Mutating a minibinder against an HNH endonuclease domain protein

The binder covers a surface formed by two helices and the long loop between them, where aromatic and aliphatic side chains lie among charged and polar ones. This surface belongs to an HNH endonuclease domain protein from Mycolicibacterium canariasense.

Target sequence: MAITKRLRFEILRRDGYRCRYCGHTAAEAELRVDHVIPTALGGGDDPDNLVAACEPCNTGKAAIAPDSPIVEDVAADALRWAAAIRRAAELDRQRRSDDHDFVFELLNSYDGAITEQFRRADGNYDIAPDCGQSILKFRDAGLTRDDIVAAAAAMRARNLPDGRRWKYFCGVAWQMIRERQTVARQLIESGAI

Starting minibinder: MKSKSVIEDVFEYLSKKGKGEKFKKIHEKLGLTPREALFAAYLISKDDLEEAIEIIREYRKRQ

Computed backbone of the complex, before any changes:
Amino acid sequence: MAITKRLRFEILRRDGYRCRYCGHTAAEAELRVDHVIPTALGGGDDPDNLVAACEPCNTGKAAIAPDSPIVEDVAADALRWAAAIRRAAELDRQRRSDDHDFVFELLNSYDGAITEQFRRADGNYDIAPDCGQSILKFRDAGLTRDDIVAAAAAMRARNLPDGRRWKYFCGVAWQMIRERQTVARQLIESGAI
Amino acid sequence: MKSKSVIEDVFEYLSKKGKGEKFKKIHEKLGLTPREALFAAYLISKDDLEEAIEIIREYRKRQ
């Protein structure tokens, strides 16, 4: 069976774009994906049976016995790499889920929603349509959910005219971020951390 | 002068990014609230159409 282009790319990237048999880089020799246990000997297309191999090593693979120590070492590395890739994918899914939850809760939950703080007299919301991206940027810069709720409350207390609320809220959030960074810098400089 | 609804604002914003039709299909299928439209605007930037629809359905179940 043919290995997919996606799987081939992932194997080459996993192996650092170096031949696993001889160490040559892609700049020194064309790299291919090779079966550690050949398909003619029953080897499968699982990532733990696939390695990056330069063209000379790939075309000369008949010299690599299936029971050689190099085959065992490469198979063990391939299994570890496959497990690491699966774990990385799980972490990416968790990050995406955490991001979705954070944005949804702040925009949509009754008790934690900031959206009602932006309500105008005509019943519409004075909030930017890209607010979800901004909320995540504030979190990534160090603000907690409670910090963002507090920034919205501070904006609401100003009793601002329509068209001014979102910009003011972002200004409060940015100031909180700057103040936190200033304190963090002071802690480092003083040796308290 | 009558102000635009959040749904109209989101549609206009996403249309400038070439994603207005995707938003329109989500709204037609789900009947988004204004708060959900803001969430959908975020999802459209990250996810494909069918994934965004299923995510919103899932969050609706959690409320």

All structures and effects on binding described here are computed predictions, with no laboratory measurement behind them. Each round mutates the parent, the best design so far. The binder has 63 residues, so higher numbers always belong to the target.

1. What does F39I do to the starting design? It is predicted to be severely deleterious. Phe39, in binder helix 3, rests against target His100, Val103 and Phe104, and the variant cannot be placed reliably. A shorter, branched side chain probably cannot cover this patch as a flat ring does.

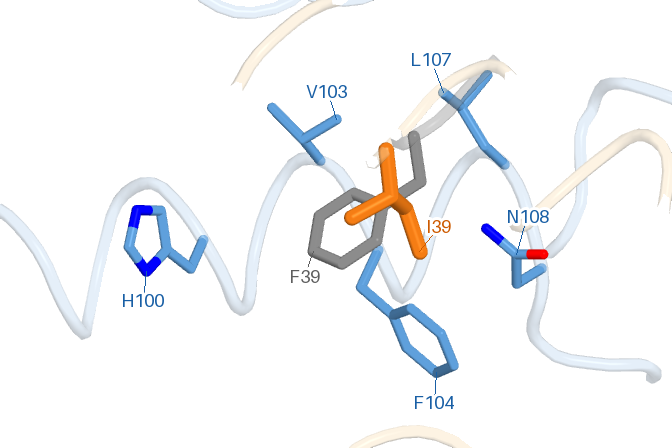
F39I is overlaid on the parent's pose near target His100, Val103 and Phe104, with the old side chain gray, the new one orange and target residues blue. The close-ups each come from a single predicted structure, whose polar contacts are dashed; the discussion ignores those that don't recur across predictions.

2. How do L38V and R62H fare together? They come out far behind in the prediction, with no dependable pose. In the parent, Leu38 lies against target Ile127 and Cys131, while Arg62 in helix 4 forms a salt bridge with target Asp101. Valine has less reach and histidine is mostly uncharged, so either could be responsible.

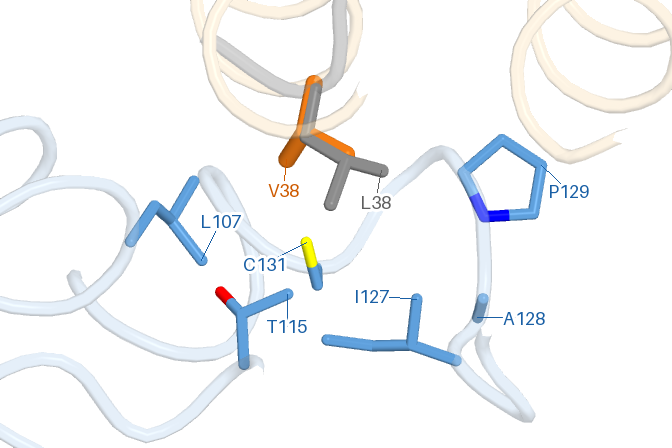
L38V is overlaid on the parent's pose near target Ile127 and Cys131.

3. What about R62V alone? The predicted effect is strongly negative, and the binder's placement becomes uncertain. Valine cannot pair with target Asp101, which suggests that the salt bridge matters, although valine's poor fit in helices may contribute.

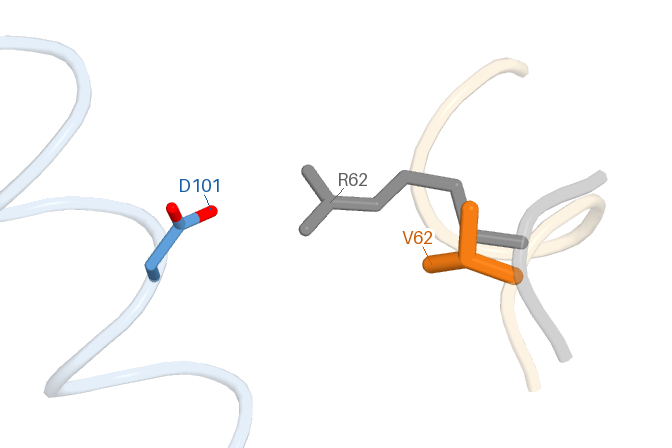
R62V is overlaid on the parent's pose beside target Asp101.

4. What follows from E36Q with R62Q? The pair underperforms badly in silico and yields no trustworthy pose. Glu36 hydrogen bonds to target Asn108 through its backbone, which glutamine could also do. Losing the charge facing Asp101 is the likelier cause, though this round does not isolate it.

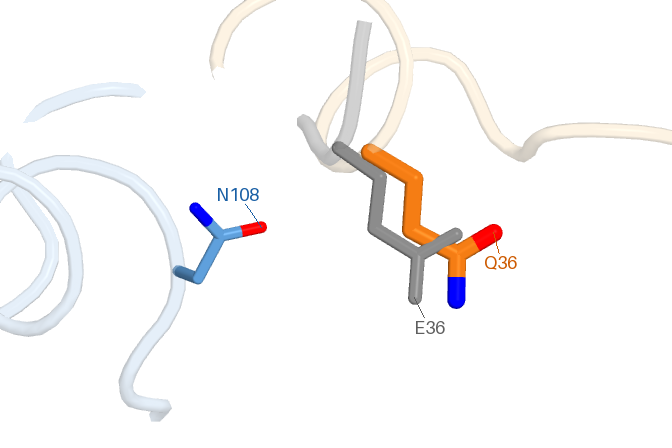
E36Q is overlaid on the parent's pose beside target Asn108.

5. Where do D9L and Q63M leave the design? They are predicted to be highly damaging, and the pose is unresolved. In the parent, Asp9 in helix 1 only grazes target Pro129, and the terminal Gln63 leans on target Phe104. Both positions become hydrophobic, but these modest contacts do not explain so large a loss.

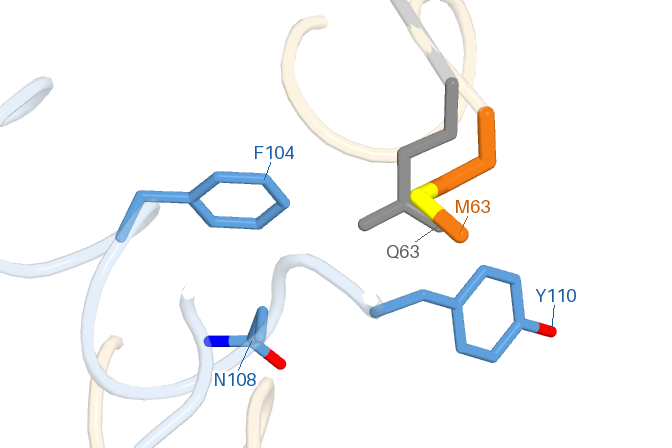
Q63M is overlaid on the parent's pose near target Phe104, Asn108 and Tyr110.

6. How does D9Q compare with the starting design, still the parent? It comes out ahead in the prediction and is carried forward. Where Asp9 brushes target Pro129, Gln9 also reaches Tyr125 and Ile127, all lightly. A longer, neutral, polar side chain may suit this loop or steady the binder's helix, but such faint contacts leave the reason open.

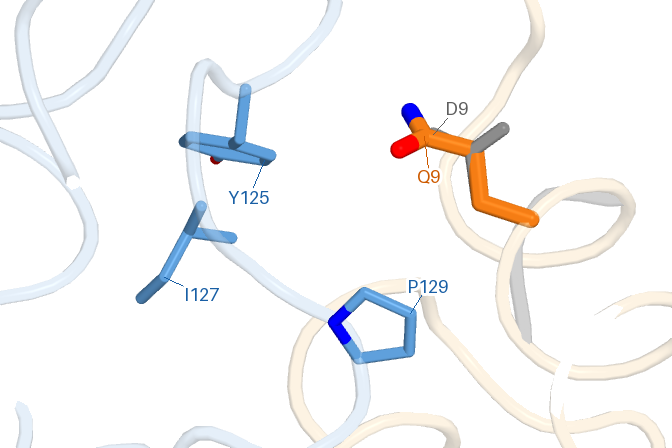
D9Q is shown with target Tyr125, Ile127 and Pro129.

7. What happens when this parent receives F39K? The mutation is predicted to be strongly deleterious, leaving no credible pose. A flexible, charged chain replaces the ring that meets target His100, Val103 and Phe104. Together with F39I, this suggests a need for a broad aromatic surface.

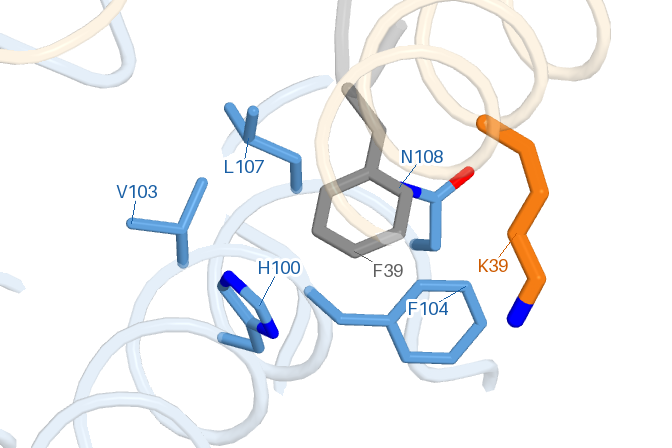
F39K is overlaid on the parent's pose near target His100, Val103 and Phe104.

8. And L38Q? It underperforms by a wide margin in silico, and the binder has no reliable placement. Leu38 offers a nonpolar surface to target Ile127 and Cys131, where burying an amide is probably costly. Position 38 is thus sensitive even with Arg62 intact.

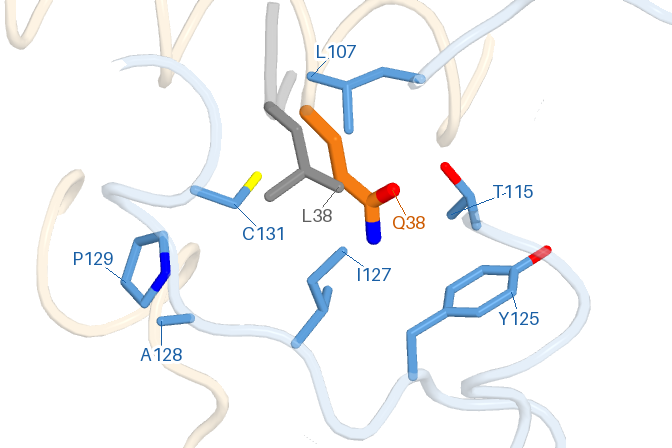
L38Q is overlaid on the parent's pose near target Ile127 and Cys131.

9. What comes of combining V6T and R35A? The pair is predicted to be beneficial, and both join D9Q in the parent. Val6 rests on target Tyr125, whereas Thr6 hydrogen bonds to that residue's backbone, lies against Asn124 and bonds to it through its own backbone. Ala35 keeps a backbone hydrogen bond to target Asn108 but gives up arginine's packing against Asn108 and Thr115 and its salt bridge with Glu116. Elsewhere, binder Lys4 gains a backbone bond to target Arg120, Ser3 loses its bonds to Asp122 and Asn124, and Val10 leaves Pro129. Threonine's hydroxyl may suit the target loop's available backbone, but neither mutation can be credited alone.

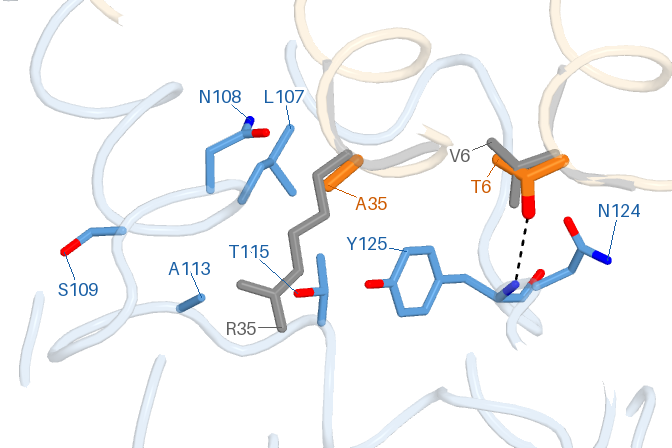
V6T and R35A are shown with target Asn108, Thr115, Asn124 and Tyr125.

10. How does the design respond to S45Q? The mutation is predicted to be neutral and is not kept. Serine and glutamine both hydrogen bond from helix 3 to target Gln133, so either length seems workable. Binder Thr6 loses its packing against target Asn124 without evident cost.

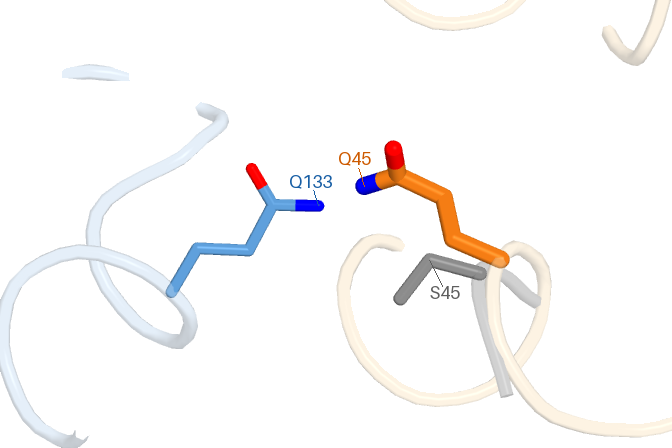
S45Q is shown beside target Gln133.

11. What do K2S and S5T do in the binder's opening loop? They come out level in the prediction, so the parent stays. Position 2 has no lasting target contact as lysine or serine. Ser5 skims target Arg120 and Asn124, while Thr5, with its extra methyl group, settles against Asn124 for no clear gain.

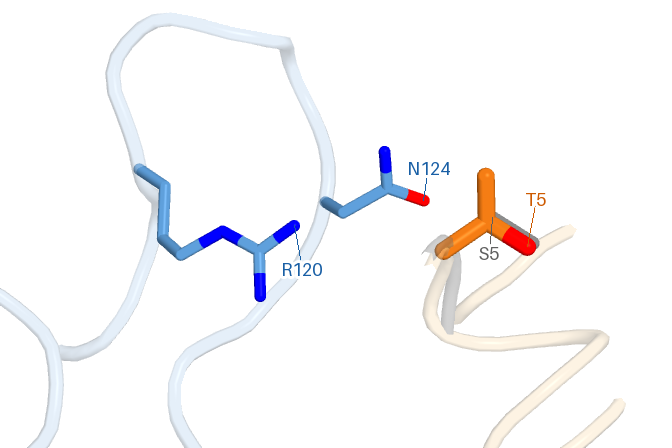
S5T is shown near target Arg120 and Asn124, with the parent overlaid on the variant's pose.

12. What is the effect of Y42L? It is predicted to be tolerated, with no advantage, and is not adopted. Tyr42 in helix 3 hydrogen bonds to target His100 and contacts it along with Val103, Gly132 and Leu136. Leucine retains only Val103 and Leu136, while binder Phe39 loses Val103 and Ser45 loses its bond to Gln133. The remaining hydrophobic contact may be what matters at position 42.

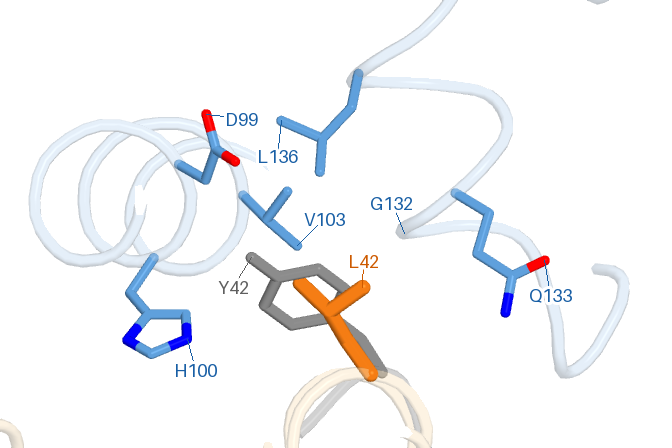
Y42L is shown with target His100, Val103, Gly132 and Leu136.

13. How does S45Q fare alongside Q63L? The predicted effect is negligible, and the parent is retained. Gln45 again preserves the bond to target Gln133. Leu63 still touches target Phe104 but lacks glutamine's contact with Tyr110 and its bond to the Asn108 backbone, and binder Ser3 loses its bond to Arg120. These peripheral interactions appear dispensable.

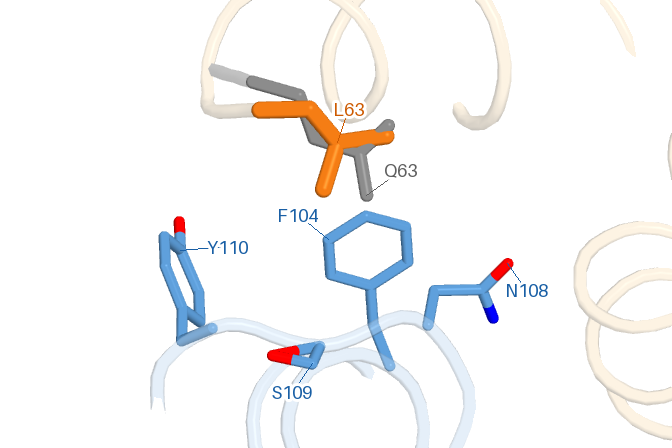
Q63L is shown with target Phe104, Asn108 and Tyr110.

14. What if S5T is paired with K46E? The combination is predicted to be neutral and is set aside. Thr5 again meets target Asn124, and binder Ser3 lets go of Arg120. Lys46 bonds through its backbone to target Arg96, whereas Glu46 scarcely reaches it, so the opposite charges produce no salt bridge.

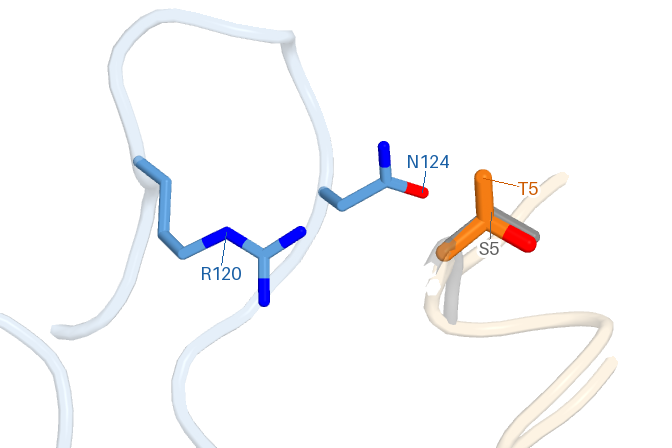
S5T is shown with target Arg120 and Asn124.

15. And S5T by itself? It matches the parent in silico and is not carried forward. Closer contact with target Asn124 again comes with loss of the bond from binder Ser3 to target Arg120, and the two may cancel. This also suggests that K2S and K46E have little effect of their own.

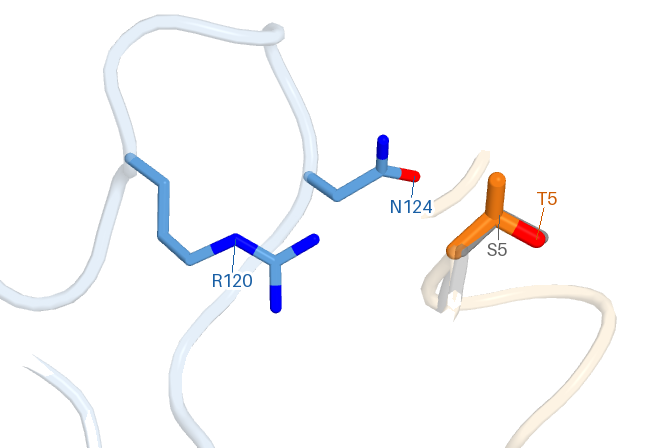
S5T appears beside target Arg120 and Asn124.

16. What does Y59A do in helix 4? It is predicted to be very damaging. Tyr59 lies against target His100, Asp101 and Phe104 and hydrogen bonds to both the side chain and backbone of Asp101, while alanine makes no sustained contact. The binder shifts, so that its Ala35, Leu38 and Asp48 gain contacts with target Asn108, Leu107 and His100 respectively, and its Ser3, Lys4 and Thr6 lose hydrogen bonds to the target loop. The new contacts apparently cannot replace the ring and its hydroxyl.

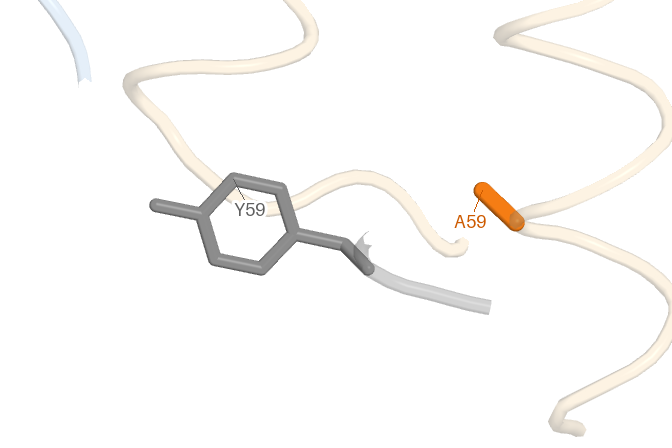
Y59A is shown with the parent overlaid on the variant's pose and no target residue near enough to draw.

The best design in the prediction carries V6T, D9Q and R35A: MKSKSTIEQVFEYLSKKGKGEKFKKIHEKLGLTPAEALFAAYLISKDDLEEAIEIIREYRKRQ

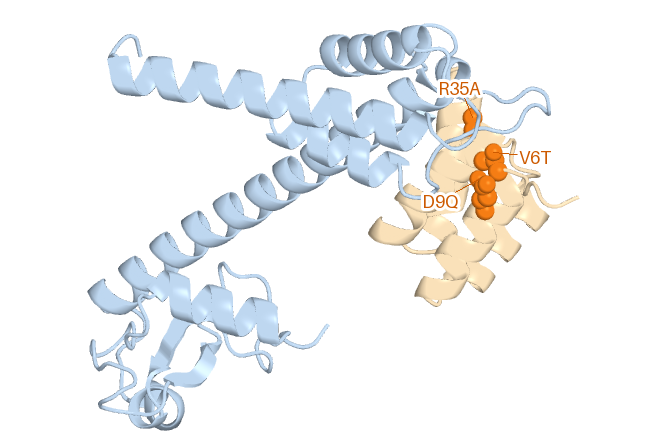
The final complex has the target in pale blue and the binder in pale orange, with the V6T, D9Q and R35A side chains as orange spheres.

What does this target want from a binder? The predictions favor aromatic rings at binder positions 39 and 59, covering the target helix from His100 to Phe104, with leucine at 38 against Ile127 and Cys131 and arginine at 62 opposite Asp101. They also favor glutamine at 9 and threonine at 6 along the target loop, the latter tested only together with alanine at 35.

There is more freedom at binder position 42, which accepts tyrosine or leucine, and at 5 and 45, which accept the alternative polar residues tried. The predictions argue against replacing Phe39 with a branched or charged side chain, making Leu38 polar, trimming Tyr59 to alanine or removing the charge of Arg62.